Target, a bacterial Dabb family protein: MMGMFSVQSVASSSIEASLRNEAQKVGYKTFTSPGYKWGTMKHIVLFKYAAIVTPEQKEEVIRRFMALRYSMRPGGTAPYIQSIIQGPQSSGEGAGQGYEQAFIVTFSSEGDRNYYVGAPIVNEPAYVDPQHDAFKAFVGPLLAPHGALVFDFLASSTKAYQF

Starting design, an 82-residue minibinder: VNMDGMTNGRKFRYLKRLQVEATEAGDAEALNEAYRLKKALADRVGYLEAYLEARAELDEDDDDEEDIADKEAFRALRRLPV

Co-folded model of the target and the binder:
């Protein structure tokens, strides 16, 4: 589907451009390093599946996404992802827009998030988690149009409030 | 199509394209067939291993128009937000 893309794409391009400039400034090795900008980074993913996708296929997606929790960096001895949680849509408000499955990935740094996400910011294979990259190939054909919604934020609840 | 002469990487890309086409067409039987064949490939050679071969082959010259199309679809996948 092409043609009528929204103003939303412009906002994403602004953040993308900022991150691309940052990656260029510090280099991919630093940008994706475990210690790059320590902080609790949340990566929220919502899926909307094509109508013909079976419950068994949806369950396989969950198993494969959750298995990413165990991914390690080259030469690493422990997983770099802090946690992954998941659950099905259960809101009855009529505002879910067809999204039926959620995942929340927690990273200990922006560098860990950058290593995980890869493209479009980091395109060099040496600096991208190949397990996550391969997962994209698994789930992509099962998604409805616009079937992946992503929201990243740096959690700040403990830092933003002082007595 | 006869897959016997394809590398595992090419099989991976081809079966992925079949899945995408089936989903776009709303063709459940075609999706299930491509899904099953791709899972059989993964069980035999390893899912990550097949994926990495498919990715490594992207830099190779290619004279098969269908595999060229599979490669372009595969490149687009790397931008999927997940």
């Amino acid at each position: 589907m092409m043609g009528m893309f929204s103003v939303q794409s412009v906002a994403s391009s602004s953040i993308e451009a900022s991150l691309r400039n940052e990656a260029q400034k510090v280099g991919y090795k630093t940008f994706t390093s475990p210690g790059y900008k320590w902080g609790t980074m949340k990566h929220i993913v919502l899926f909307k599946y094509a109508a013909i996708v079976t419950p068994e296929q949806k369950e396989e997606v969950i198993r494969r996404f959750m298995a990413l929790r165990y991914s390690m960096r080259p030469g690493g001895t422990a997983p770099y992802i802090q946690s992954i949680i998941q659950g099905p849509q259960s809101s009855g408000e009529g505002a879910g827009q067809g999204y039926e499955q959620a995942f929340i990935v927690t990273f200990s740094s922006e560098g860990d998030r950058n290593y995980y996400v890869g493209a479009p910011i980091v395109n060099e294979p040496a600096y991208v988690d190949p397990q996550h990259d391969a997962f994209k190939a698994f789930v992509g054909p099962l998604l409805a149009p616009h079937g992946a919604l992503v929201f990243d934020f740096l959690a700040s609840s403990t830092k933003a409030y002082q007595f | 199509v006869n897959m016997d002469g394809m590398t595992n990487g090419r099989k991976f890309r081809y079966l992925k394209r079949l899945q995408v086409e089936a989903t776009e067409a709303g063709d459940a039987e075609a999706l299930n067939e491509a899904y099953r064949l791709k899972k059989a490939l993964a069980d035999r050679v390893g899912y990550l291993e097949a994926y990495l071969e498919a990715r490594a082959e992207l830099d190779e010259d290619d004279d098969d128009e269908e595999d060229i199309a599979d490669k372009e679809a595969f490149r687009a996948l790397r931008r999927l937000p997940v």

The site on the target was mostly helical. It included a nonpolar stretch made of Ala134, Ala137, Phe138, Pro141 and Leu142, with the loop residue Ile52 to one side and the strand residues His43 and Phe47 also within reach. Glu60, Arg64, Asp133 and Lys136 supplied charges. The binder met this surface with four helices and a C-terminal tail. All structures and outcomes here were computed, so every statement about binding is a prediction with no experiment behind it.

The first variant, T23A, came out far behind the starting design in the prediction. Thr23, in the binder's first helix, had hydrogen-bonded to the backbone of the target's Pro141. Alanine has no hydroxyl to donate that bond and little bulk to offer in its place. The variant could not be placed on the target with confidence, so the importance of the bond was an inference from the starting structure.

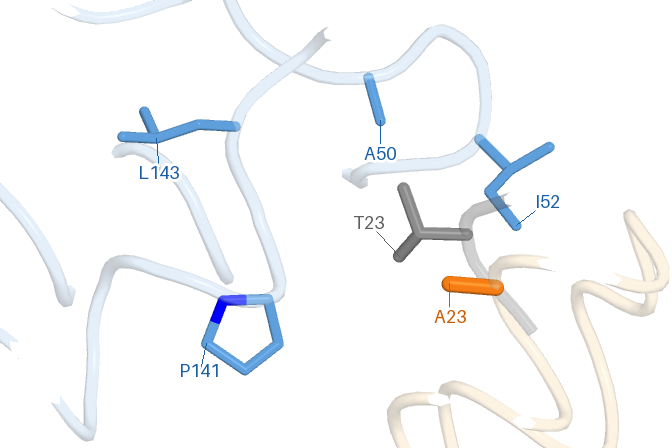
T23A near the target's Ala50, Ile52, Pro141 and Leu143, with the old side chain in gray, the new one in orange and target residues in blue. In every panel, a dashed line is a polar contact in that particular model; only those that persist from model to model count as bonds in the text.

V82H, at the tip of the binder's tail, also gave a much lower predicted affinity. Val82 had packed against the target's Phe47 and Phe135 while its backbone hydrogen-bonded to His43 and His132. The histidine variant had no reliable pose. A larger, polar ring probably fitted poorly where a compact nonpolar side chain had sat against the aromatic rings.

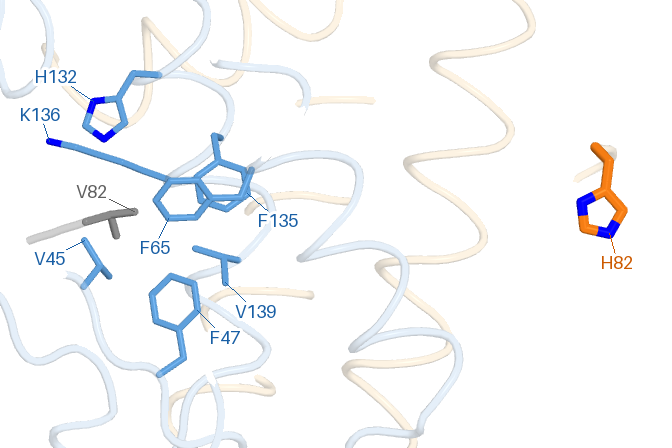
V82H laid onto the earlier design's pose, among target residues including Phe47, His132 and Phe135.

With A42D, the binder was expected to be much stronger. Ala42, in the second helix, had made no consistent contact with the target, whereas Asp42 just reached the target's Arg64. A carboxylate near an arginine is electrostatically favorable, and this one displaced no existing interaction, although so light a contact did not fully explain the size of the gain. This variant became the best design so far.

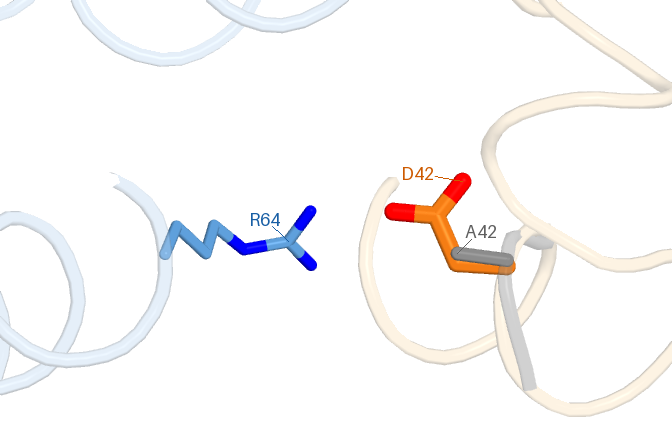
A42D beside the target's Arg64.

Y47Q and Y51F, made together in the third helix, were expected to hurt greatly. The binder's Tyr47 had packed on the target's Arg64, Ala134 and Phe138 and hydrogen-bonded to the backbone of the latter two. Tyr51 had lain against the target's Asp133, Ala134 and Ala137, with a hydrogen bond to Asp133. The pair removed an aromatic ring from one position and a hydroxyl from the other, and no trustworthy pose emerged. Either loss could have been responsible.

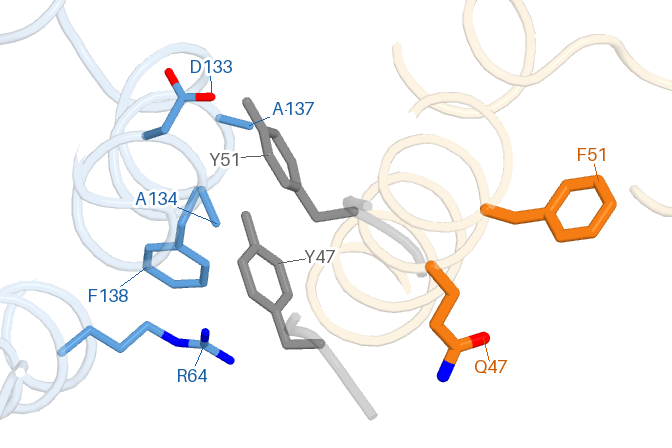
Y47Q and Y51F laid onto the earlier design's pose, with the target's Arg64, Asp133, Ala134, Ala137 and Phe138.

The variant carrying L48A and L80R was predicted to bind far worse than the best design so far. Leu48, in the third helix, had rested on the target's Pro130, but the shorter alanine only grazed Gln131 and Ala134. In the tail, Leu80 had packed on the target's Leu143 and made a backbone hydrogen bond to Lys136, while Arg80 held no lasting contact. The binder's Val82 also lost its backbone bond to the target's His132. The tail appeared to have loosened, though its share of the loss could not be separated from that of position 48.

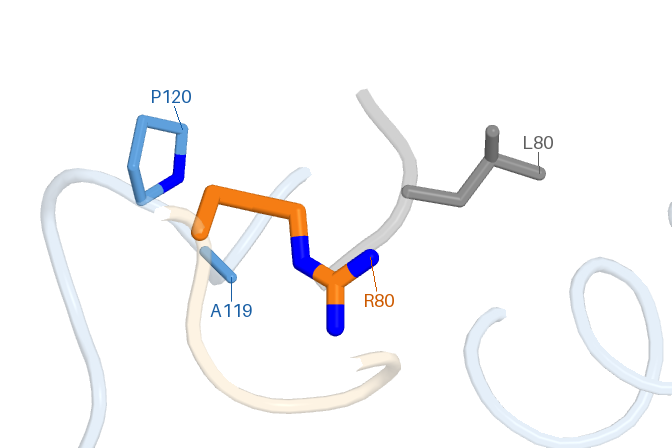
L80R, with the old binder laid onto the new pose and the target's Ala119 and Pro120 drawn.

Predicted affinity was higher with Q19M and R79N. In the first helix, Gln19 had packed on the target's Pro141, and the flexible, nonpolar methionine covered both Pro141 and Leu142. Arg79 had no stable partner, and Asn79 merely brushed the target's Ala119 and Pro120.

Elsewhere, the binder's Tyr47 traded its bond to the backbone of the target's Phe138 for one to Phe135, and Leu48 gained packing on Gln131. The binder's Lys16 lost a hydrogen bond to the target's Ala137 backbone, Tyr35 left Leu142, and Lys38 came close to the like-charged Arg64. A better match between methionine and the nonpolar surface was a plausible source of the gain, but neither substitution was tested alone. Both were carried forward.

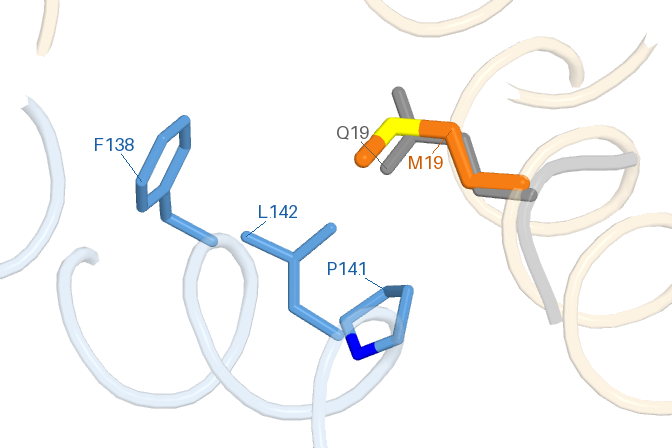
Q19M with the target's Phe138, Pro141 and Leu142.

L31F with Y35Q, both in the second helix, gave what was expected to be a weaker binder. Leu31 had packed on the target's Ile52, Val53 and Leu142, and phenylalanine exchanged Val53 for Pro141. Tyr35 had spread across the target's Gln57, Glu60 and Phe138, whereas glutamine offered only a hydrogen bond to Gln57. The binder's Asn32 lost its own bond to Gln57, and Met19 lost Leu142. Hydrogen bonds gained by the binder's Lys16, Tyr47 and Tyr51, and relief of the Lys38 repulsion, did not compensate. That suggested that packing along this helix mattered more than added polar contacts.

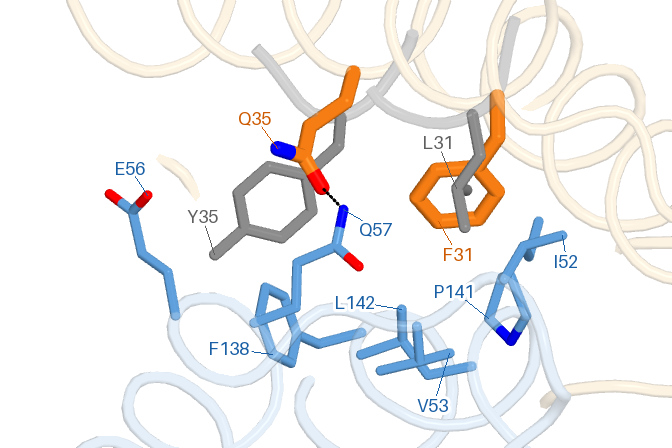
L31F and Y35Q among target residues including Ile52, Val53, Gln57, Phe138 and Leu142.

K38D and R55Y together came out ahead in the prediction. Lys38, in the second helix, had held a positive charge near the target's Arg64. Aspartate removed that repulsion, while itself only skimming the target's Phe138. Arg55, in the third helix, had begun in a salt bridge with the target's Asp133 but by now made only glancing contact with Pro125 and Pro130. Tyrosine packed on Pro125, as aromatic rings often do on proline.

The binder's Lys16 regained its bond to the target's Ala137, Tyr35 returned to Leu142, and Leu77 packed on Gly140. Meanwhile Met19 lost Leu142, and Tyr47 lost both Arg64 and its bond to Phe135. Either substitution could have driven the gain, and the pair joined the best design so far.

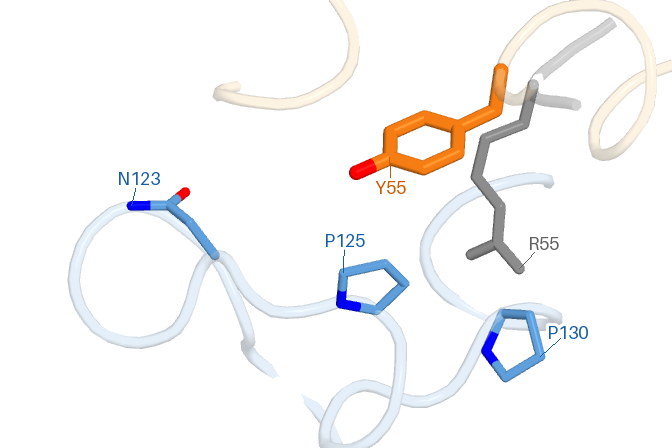
R55Y with the target's Asn123, Pro125 and Pro130.

The combination of T23L and Y55L was predicted to bind worse. Leu23 packed on the target's Ala50 and Pro141 but could not make threonine's hydrogen bond. Leu55 still lay on the target's Pro125, and the binder's Tyr51 gained a bond to Asp133. As with T23A, losing the hydroxyl at position 23 accompanied a setback, although the loss of the ring at position 55 may have contributed here.

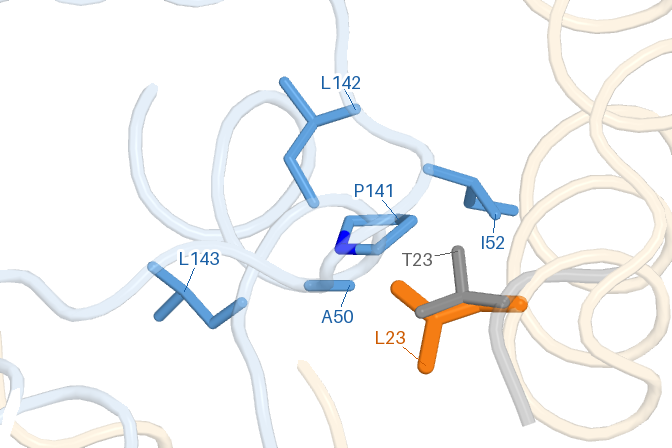
T23L with the target's Ala50, Ile52, Pro141, Leu142 and Leu143.

Y47W on its own lowered predicted affinity. The binder's Tyr47 had packed on the target's Ala134 and Phe138, but tryptophan kept only Ala134, and new packing of the neighboring Leu48 on Gln131 did not make up for it. Aromatic character alone was apparently not enough, perhaps because the larger ring could not settle against Phe138.

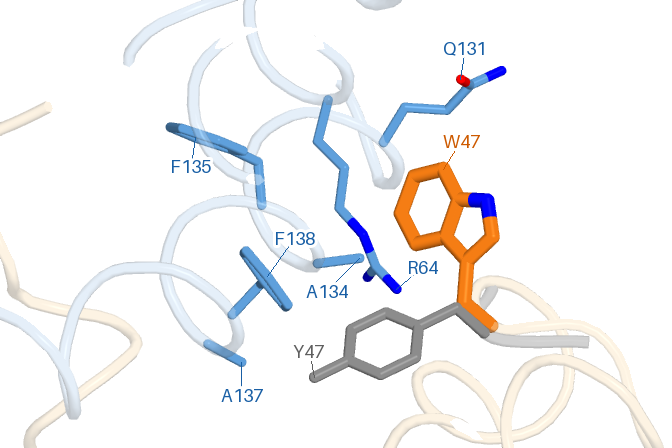
Y47W among target residues including Arg64, Ala134 and Phe138.

The single substitution L31I was expected to hurt. Leu31 had spanned the target's Ile52 and Leu142, while isoleucine reached only Ile52. The two side chains are isomers of similar hydrophobicity, so shape was the likely cause: isoleucine branches closer to the backbone and places its bulk differently.

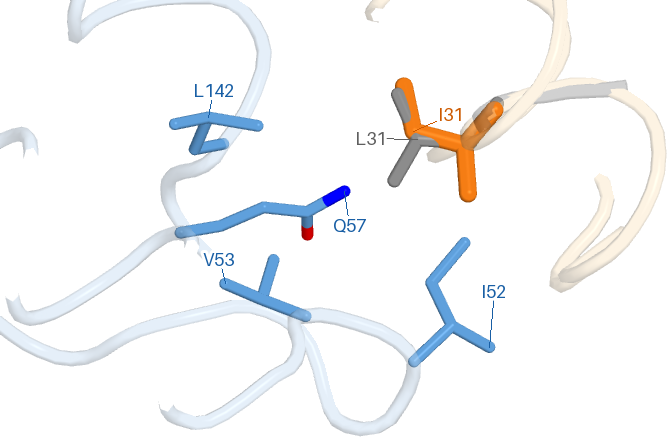
L31I with the target's Ile52, Val53, Gln57 and Leu142.

M19V paired with Y47D fell behind the best design so far in the prediction. Val19 still packed on the target's Pro141. Asp47 formed a salt bridge with the target's Arg64 but gave up the packing on Ala134 and Phe138. The binder's Leu31 moved from Leu142 to Val53, Lys16 and Tyr51 lost their contacts with Ala137, and Lys39 and Leu48 picked up Glu60 and Gln131. Valine's part was unknown, but the result fitted the idea that position 47 served better covering nonpolar surface than pairing with a charge.

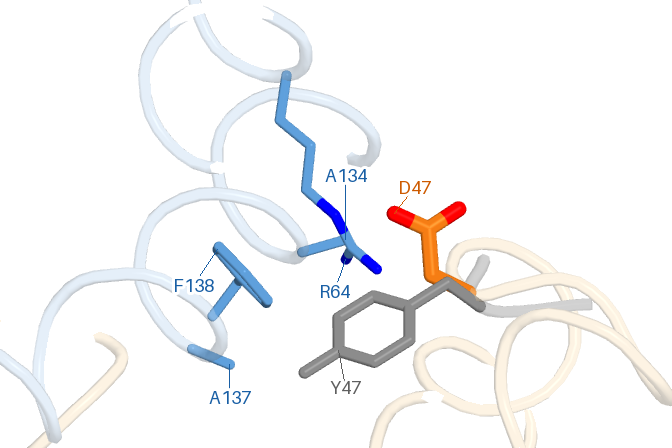
Y47D with the target's Arg64, Ala134, Ala137 and Phe138.

A variant with G26L and V82I was expected to be a much weaker binder. Gly26, in the loop after the first helix, had lightly touched the target's Ile52. Val82 had packed on the target's Phe47, Phe135 and Lys136, with a backbone bond to His43. Neither replacement kept a stable contact, and the whole binder shifted, separating its Lys16, Ala28 and Asn32 from the target's Ala137, Ile52 and Gln57. The loop may have needed glycine's backbone freedom, or the space around position 82 may have been too tight for anything larger than valine, as V82H had also suggested.

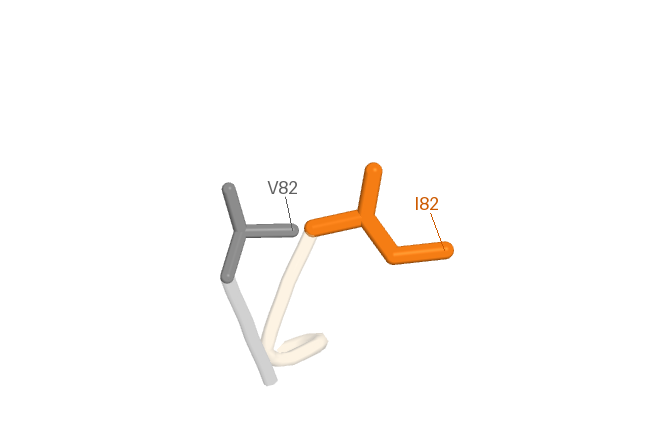
V82I, with the old binder laid onto the new pose and no target residue near enough to draw.

Predicted affinity dropped with M19K and L77F. Lys19 kept the contact with the target's Pro141 but brought a charge to a nonpolar patch. Leu77, in the fourth helix, had lain over the target's Ala137, Gly140 and Pro141, while phenylalanine sat on Lys136 and Ala137 instead. The binder's Lys16 and Tyr51 lost Ala137, and Tyr35 lost Leu142. Gains by Leu31 on Val53, Leu48 on Gln131 and Tyr51 with Asp133 did not offset this. Poorer coverage of the nonpolar stretch was a reasonable explanation, though it could not be assigned to either substitution.

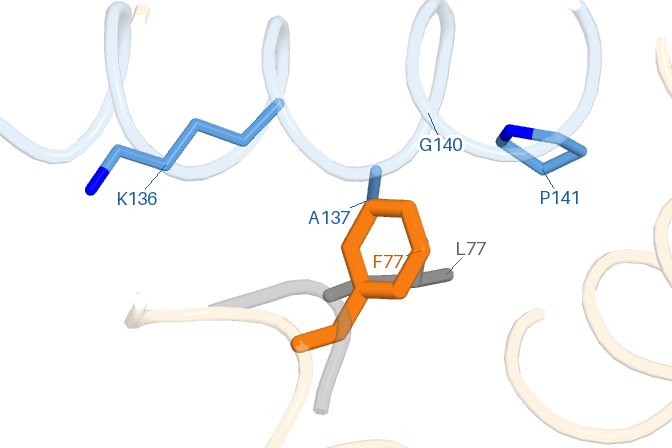
L77F with the target's Lys136, Ala137, Gly140 and Pro141.

E24R left predicted affinity essentially unchanged. Neither glutamate nor arginine at this position in the first helix engaged the target consistently, which probably explained why reversing the charge mattered so little. The substitution was not kept.

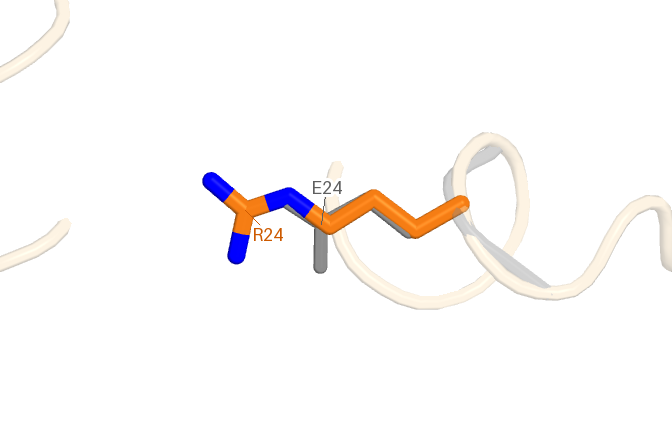
E24R, with no target residue near enough to draw.

The best design overall carried Q19M, K38D, A42D, R55Y and R79N. It came out far ahead of the starting design in the prediction, with a confidently modelled interface in which the binder's Asp42 formed a salt bridge with the target's Arg64.

Final design: VNMDGMTNGRKFRYLKRLMVEATEAGDAEALNEAYRLDKALDDRVGYLEAYLEAYAELDEDDDDEEDIADKEAFRALRNLPV

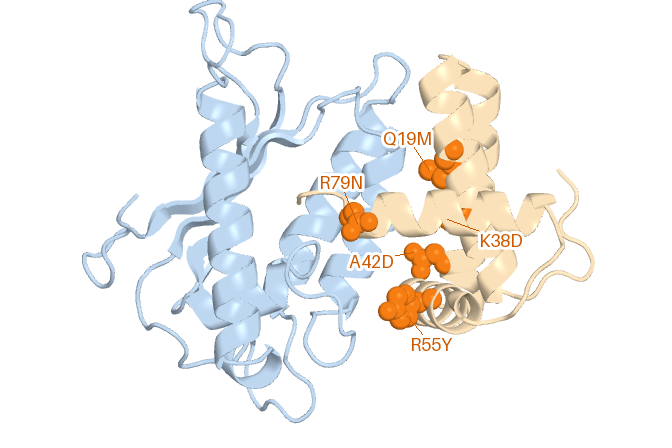
The whole final complex, with the target in pale blue, the binder in pale orange and the side chains that differ from the start as orange spheres.

Taken together, the predictions favored a binder that covered the target's nonpolar stretch with closely fitting side chains. The clearest cases were tyrosine at binder position 47, on Ala134 and Phe138, and leucine at 31, bridging Ile52 and Leu142. They also favored a hydroxyl at 23 to bond with the target's Pro141 backbone, a compact valine at 82 against Phe47 and Phe135, and an acidic residue at 42 facing Arg64. Paired substitutions gave less certain support for methionine at 19, glycine at 26, tyrosines at 35, 51 and 55, leucines at 48, 77 and 80, and aspartate in place of lysine at 38. The changes to avoid were larger side chains at 47 or 82, altered branching at 31, loss of the hydroxyl at 23 and, probably, positive charge near the target's Arg64 or any trade of established packing for a new hydrogen bond or salt bridge.